Nanobody design against a phytoplasma DUF2963 protein

A tyrosine, surrounded by further tyrosines and by charged side chains, marks the strand surface examined here. It belongs to the target, a DUF2963 domain-containing protein from Paulownia witches'-broom phytoplasma.

Target sequence: MYSYDGKTIYSITEYDSKTRNLIKKTLYYSNGKISYITEYNPQTGNEIKYIAYKKDGKTIDSIIEYDPQIENRTKYTLYNSDGTIKMVQTF

Starting nanobody: QVQLQESGGGLVQAGGSLRLSCAASGRTSLLLSAGWFRQAPGKEREFVATIGLLSGDTYYTDSVKGRFTISRDNAKNTVYLQMNSLKPDDTAVYYCAAHRRPGYDYDNEDFYDYWGQGTQVTVSS

Modelled complex:
Amino acid sequence: MYSYDGKTIYSITEYDSKTRNLIKKTLYYSNGKISYITEYNPQTGNEIKYIAYKKDGKTIDSIIEYDPQIENRTKYTLYNSDGTIKMVQTF
Amino acid sequence: QVQLQESGGGLVQAGGSLRLSCAASGRTSLLLSAGWFRQAPGKEREFVATIGLLSGDTYYTDSVKGRFTISRDNAKNTVYLQMNSLKPDDTAVYYCAAHRRPGYDYDNEDFYDYWGQGTQVTVSS
């Protein structure tokens, strides 16, 4: 069996029940807290948003947003540990 | 998609220095982070250093702090690892790694999408 069975990494993938298209993927840190969330455009299958969390699984580290029709970055937001914005870059 | 190529490895005496380079090609505008992992014979690959390609933020494993410096040249799509005060324990294959996703789990190799072939660093006593 080829897997990461020796590692404590979990992921959950969610699909639209009618279309069976991917809508969301959640990955967890080895400590069981949320590491990142990816949201998808169910019509195109493209990533539209990526949210990365700090190790506490509560504080957002950064967000990437994408064009819903083509997989181009449109915005990158980086946060300080206190939740204030450290940096924003548009594309 | 993205190809990574390391260079700069070699044999060096303890106390010496080396500079590793990682040149990226392909769709490099997708990358948000790049860094270095290393693997000694018979050991698991371990995190060394990472740099945010947009933010410039750097992170290091404790055993290399003060001795190694990671840097970037975004115009050349290249990341560097300056390794000073090398010790025999630094002997390993050094891998460049990069990913297109933001994340705070910099020491987890599973977050990196792209990997180089590795370059050998040997530090003799």

That tyrosine is target Y50. Numbering runs sequentially along each chain and follows no antibody scheme. Each round mutates the parent sequence, meaning the best nanobody so far. All structures and effects on binding come from computation, and none is measured experimentally.

Round 1. D105E, in CDR3, is predicted to be tolerated, with no real gain, so the starting nanobody remains the parent sequence. Neither version can be placed reliably on the target, which leaves no contacts to interpret.

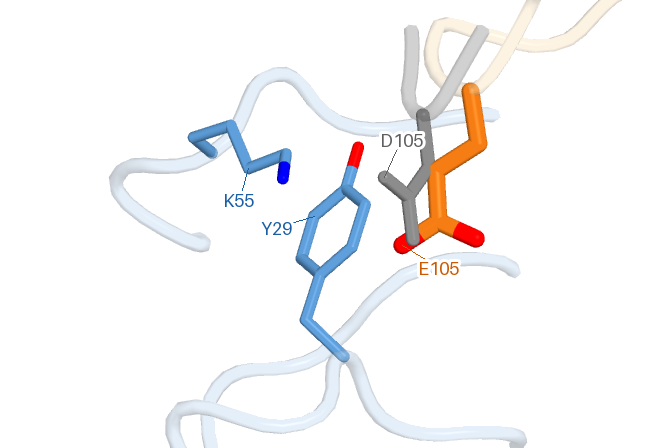
D105E is shown with the old side chain in gray, the new one in orange, and target Y29 and K55 in blue. Here and below, any dashes link polar atoms that lie close in one sampled model; only those that persist from model to model count as bonds in the text.

Round 2. With G52R in CDR2, predicted affinity rises sharply, and the mutation is kept. The nanobody now has a defined position, with R52 forming a salt bridge to target D61 and resting against target L78. Pairing with the aspartate appears to outweigh the nearby positive charge of target K54.

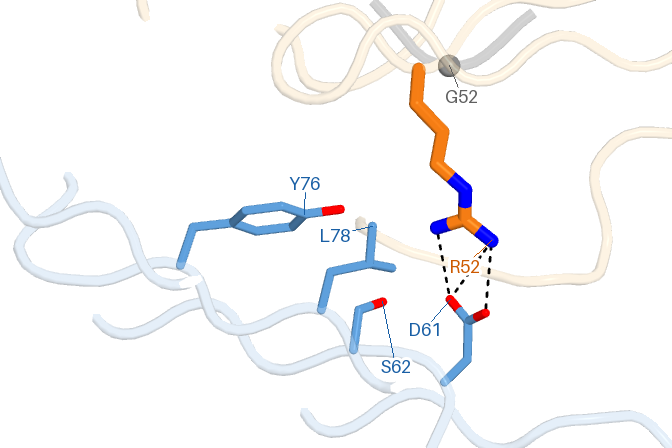
G52R is shown with target D61, S62, Y76 and L78.

Round 3. S29T+R101Y+P102F+N108R is predicted to be advantageous, and all four mutations enter the parent sequence. In CDR1, T29 preserves a backbone hydrogen bond to target R73. In CDR3, Y101 gives up the arginine's hydrogen bond to target Y36 and replaces its salt bridge to target E47 with a hydrogen bond and packing, while staying against Y50. F102 exchanges the proline's packing on target Y50, A52 and I64 for a backbone hydrogen bond to Y50. R108 newly pairs with target D5 and touches I9. Binder Y104 also engages target Y29, K54 and D61, but no single mutation can take the credit.

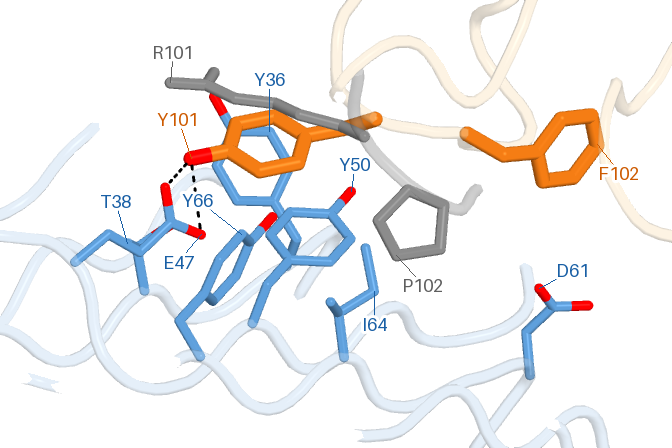
R101Y and P102F are shown with target residues including Y36, E47, Y50 and I64.

Round 4. Predicted affinity rises with G103S in CDR3, which is carried forward. Glycine makes no lasting contact, whereas serine hydrogen-bonds to target S35. Other loops settle too, with binder L32 meeting target Y50 and binder L54 meeting target R73 and F91.

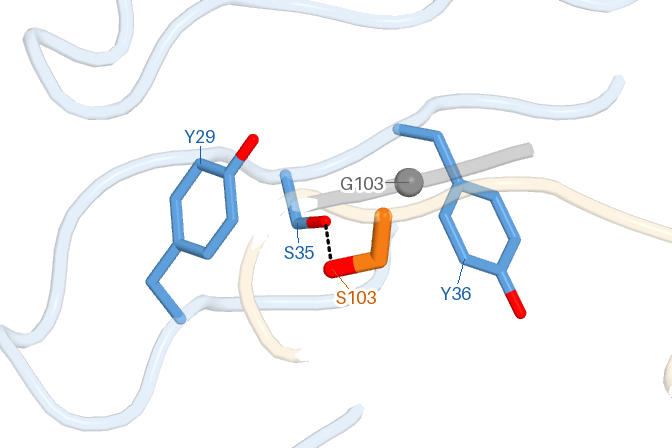
G103S is shown with target Y29, S35 and Y36.

Round 5. S103A is predicted to be damaging, and serine stays. Alanine loses the bond to target S35 and only grazes that residue and the surrounding tyrosines. Since both glycine and alanine fare worse than serine, the hydroxyl probably matters more than small size alone.

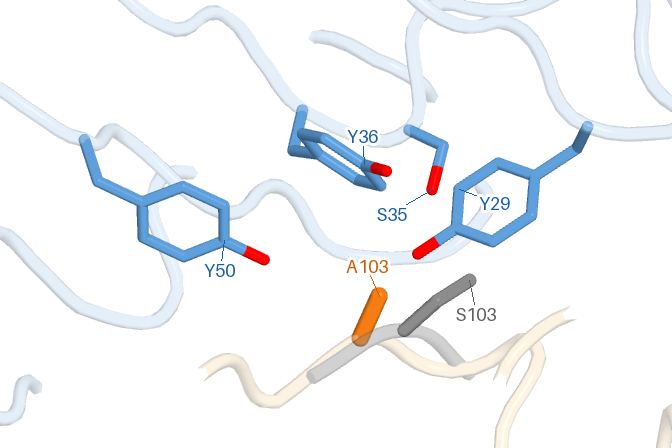
S103A is shown with target Y29, S35, Y36 and Y50.

Round 6. For R52S+L54F+R100E+D110M, spanning CDR2 and CDR3, predicted affinity falls steeply, and the set is dropped. S52 loses the salt bridge to target D61. E100 loses those to target E47 and E71, acids that would be expected to repel it. The nanobody shifts, and F54 keeps target Y76 but trades R73 and F91 for M87 and Q89. Binder position 110 has no lasting contact in either form.

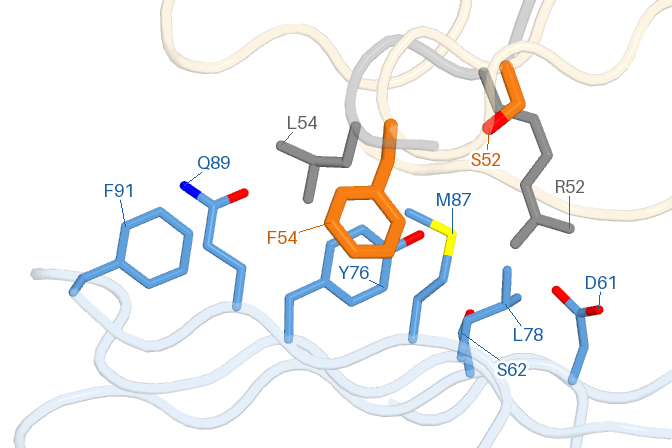
L54F and R52S are shown with target residues including D61, Y76, M87 and F91.

Round 7. L32V+Y101T+Y104S+F111D, in CDR1 and CDR3, is predicted to be severely damaging and is discarded. T101 retains target Y50 but loses Y36, T38 and E47. S104 bonds to the backbone of target Y53 but gives up Y29 and D61. V32 moves from target Y50 and I64 to Y76, and D111 loses a faint touch on target Y36. Removing the broad tyrosine rings is a plausible cause, although this round cannot separate the mutations.

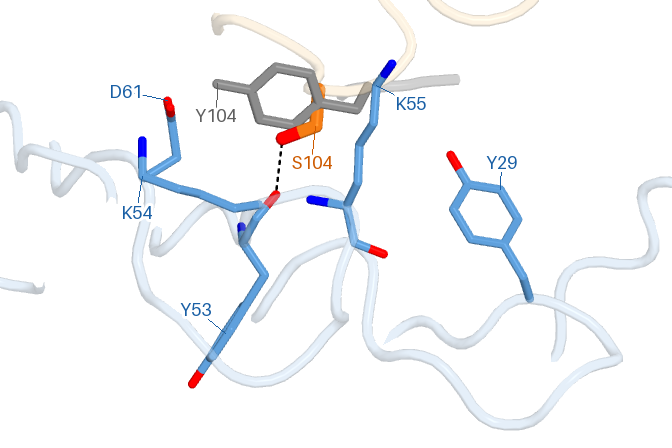
Y104S is shown with target Y29, Y53, K54, K55 and D61.

Round 8. Predicted affinity falls sharply with L54I+Y101L+R108N+F111E, leaving the parent sequence unchanged. Like threonine, L101 holds only target Y50, which suggests that an aliphatic side chain cannot replace a ring tipped with a hydroxyl. I54 lies against target Y76 and M87, losing R73 and F91. Binder positions 108 and 111 make glancing contact at most, before or after.

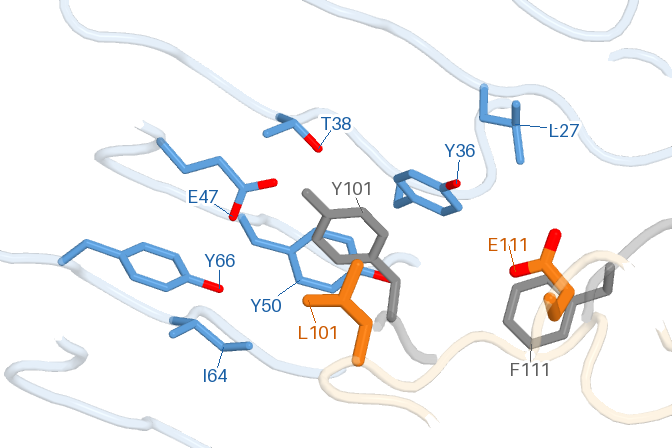
Y101L and F111E are shown with target residues including Y36, T38, E47 and Y50.

Round 9. L54S alone is predicted to be highly damaging, so CDR2 keeps its leucine. Leucine spans target R73, Y76 and F91, whereas serine reaches only Y76, to which it hydrogen-bonds. Binder R100 also loses its salt bridge to target E71. The new polar bond evidently does not repay the loss of nonpolar packing.

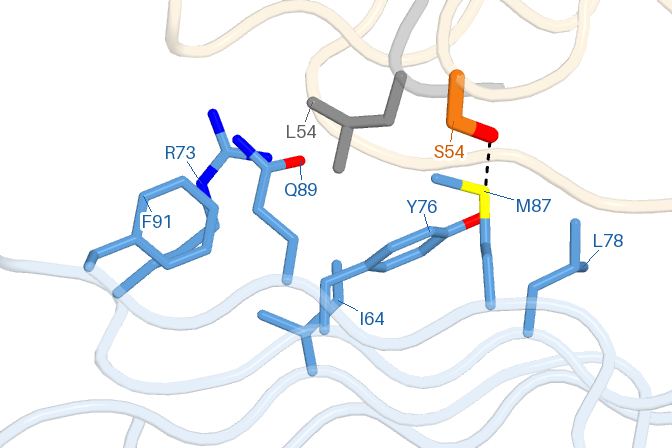
L54S is shown with target residues including R73, Y76 and F91.

Round 10. D57S+Y101S+Y104W+D110E brings a large fall in predicted affinity and is not kept. In CDR2, S57 loses a salt bridge to target K86, while in CDR3, S101 retains only target Y50. W104 preserves the tyrosine's packing and its hydrogen bond to target D61, but not the bond to K54. E110 gains a salt bridge to target K7, which does not rescue the combination.

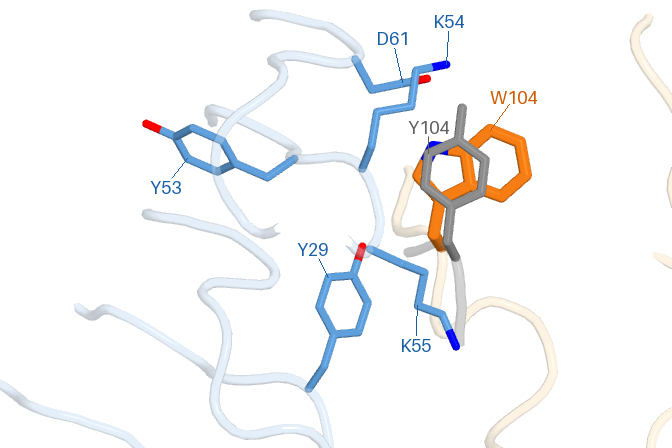
Y104W is shown with target Y29, Y53, K54, K55 and D61.

Round 11. R52Y+R100Y+S103N+Y104W is predicted to be strongly damaging, and the parent sequence stands. Y52 still hydrogen-bonds to target S62 but cannot form the salt bridge to D61, and Y100 loses target E47 and E71. N103 keeps a bond to target S35. W104 stays against target Y29, K54 and K55 but leaves D61. The lost charge pairs are a likely part of the cost.

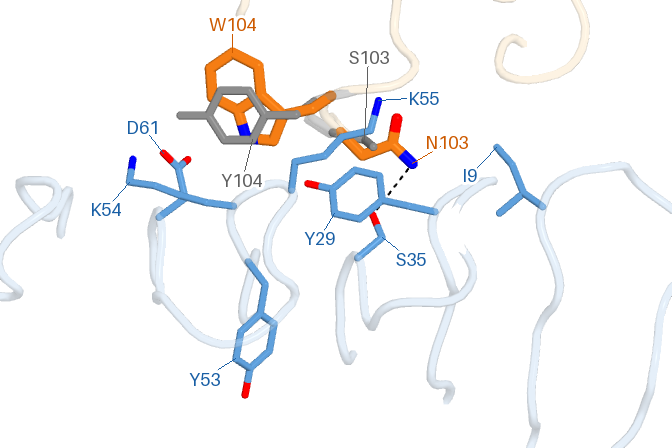
Y104W and S103N are shown with target residues including Y29, S35, K54 and K55.

Round 12. R108N leaves predicted affinity essentially unchanged, and the parent sequence keeps arginine. By this stage R108 merely brushes target S30, and asparagine makes no lasting contact. The hydrogen bond from binder H99 to target Y36 also disappears, suggesting that it contributes little.

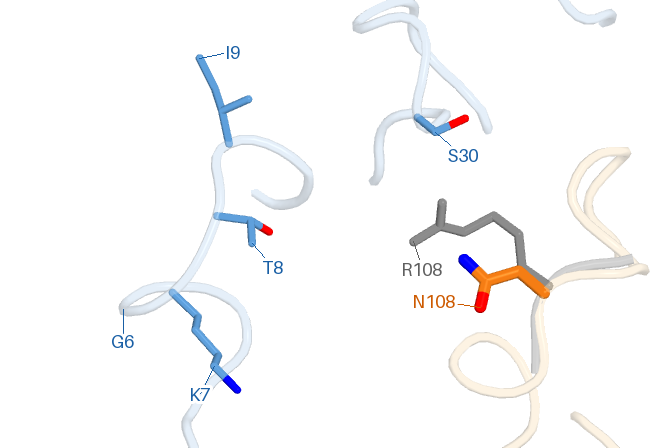
R108N is shown with target residues including K7, I9 and S30.

Round 13. With the reversion R52G, predicted affinity falls steeply, so arginine is retained. Glycine loses both the salt bridge to target D61 and the hydrogen bond to S62. Binder L32 also leaves target Y50, and binder L54 leaves target R73. R52 therefore seems to help position its neighbors as well as making contacts of its own.

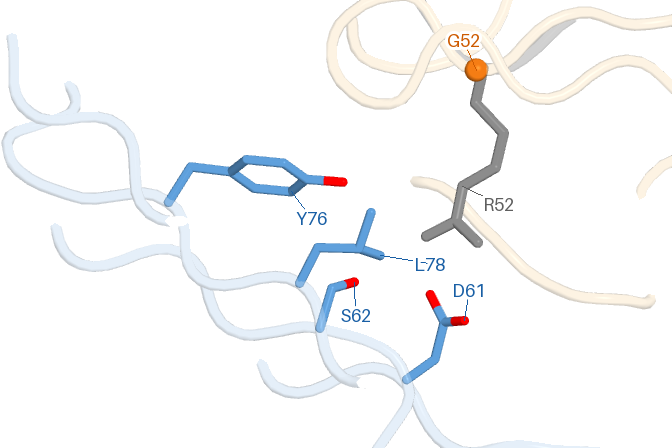
R52G is shown with target D61, S62, Y76 and L78.

Round 14. L32D+H99A+D110G+F111L, in CDR1 and CDR3, is predicted to be damaging and is set aside. D32 abandons target Y50 and I64, a largely nonpolar patch that probably suits a carboxylate poorly. A99 loses the bond to target Y36. G110 only skims the target, and new packing between L111 and target I9 does not make up the difference.

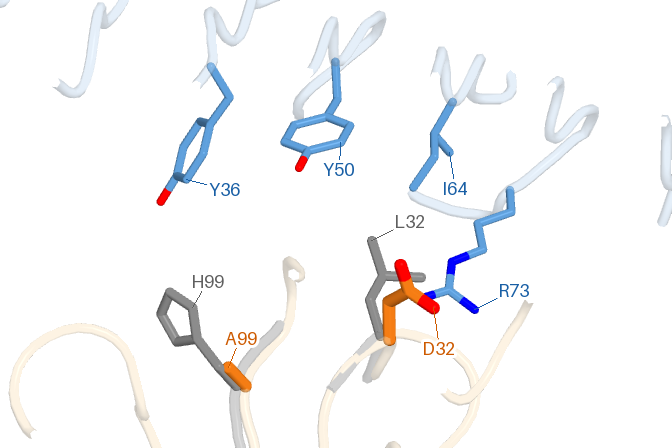
L32D and H99A are shown with target Y36, Y50, I64 and R73.

Round 15. Under R27Y+Y101T+Y104R+R108K, again in CDR1 and CDR3, predicted affinity falls greatly, and none of the mutations is kept. T101 is once more left with only target Y50. R104 loses the tyrosine's hydrogen bonds and places a positive charge beside target K55, probably an unfavorable pairing, and the nanobody changes position. Y27 and K108 give up only marginal contacts.

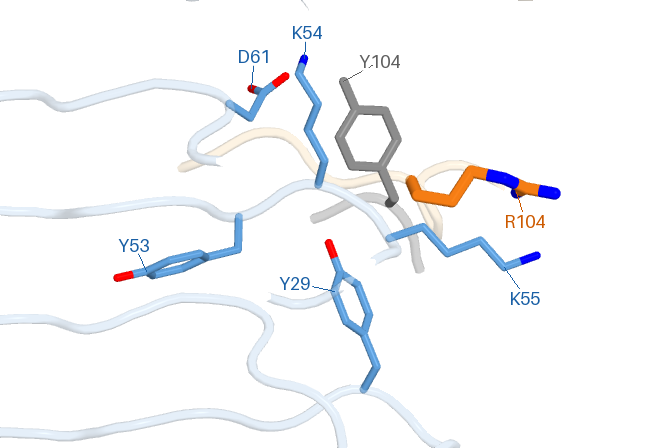
Y104R is shown with target Y29, Y53, K54, K55 and D61.

Round 16. Y104A is predicted to be damaging, and tyrosine stays. Alanine still touches target Y29 and K55 but loses the packing and hydrogen bonds with K54 and D61. This single mutation isolates a contribution from Y104, most likely through the reach of its ring and hydroxyl.

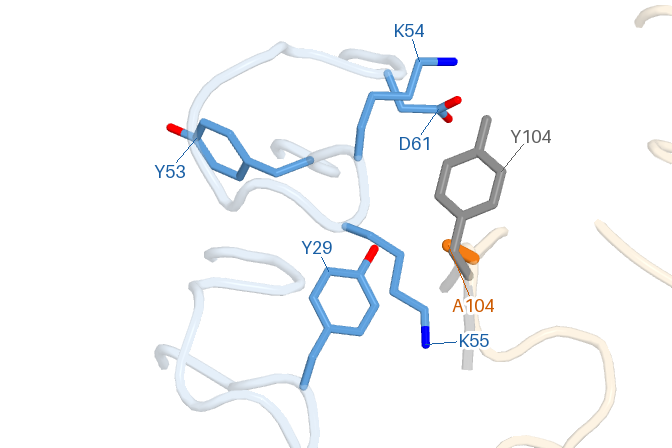
Y104A is shown with target Y29, Y53, K54, K55 and D61.

The best design is the parent sequence established in round 4, carrying S29T+G52R+R101Y+P102F+G103S+N108R. Its interface is modelled with confidence, and its predicted affinity is far above that of the starting nanobody.

Final sequence: QVQLQESGGGLVQAGGSLRLSCAASGRTTLLLSAGWFRQAPGKEREFVATIRLLSGDTYYTDSVKGRFTISRDNAKNTVYLQMNSLKPDDTAVYYCAAHRYFSYDYDREDFYDYWGQGTQVTVSS

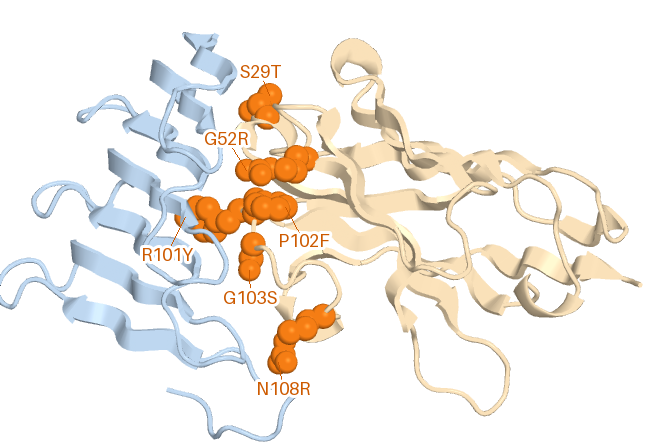
The whole final complex is shown with the target in pale blue, the binder in pale orange, and side chains that differ from the start as orange spheres.

Against this target, the predictions favor matched charges around a core of aromatic and nonpolar packing. Single mutations give the clearest support to four binder residues: arginine at 52 for target D61 and S62, leucine at 54 for target R73, Y76 and F91, serine at 103 for target S35, and tyrosine at 104 for target Y29, K54, K55 and D61.

Combined mutations point, less certainly, to tyrosine at 101 across target Y36, T38, E47 and Y50, and to leucine at 32 against target Y50 and I64. They likewise support arginine at 100 for target E47 and E71, and aspartate at 57 for target K86. Binder position 108 appears more permissive, accepting asparagine as readily as arginine.

The predictions disfavor removing the arginines that face target acids, shrinking the interface tyrosines, making the packing leucines polar, and placing a positive charge at binder position 104 beside target K55.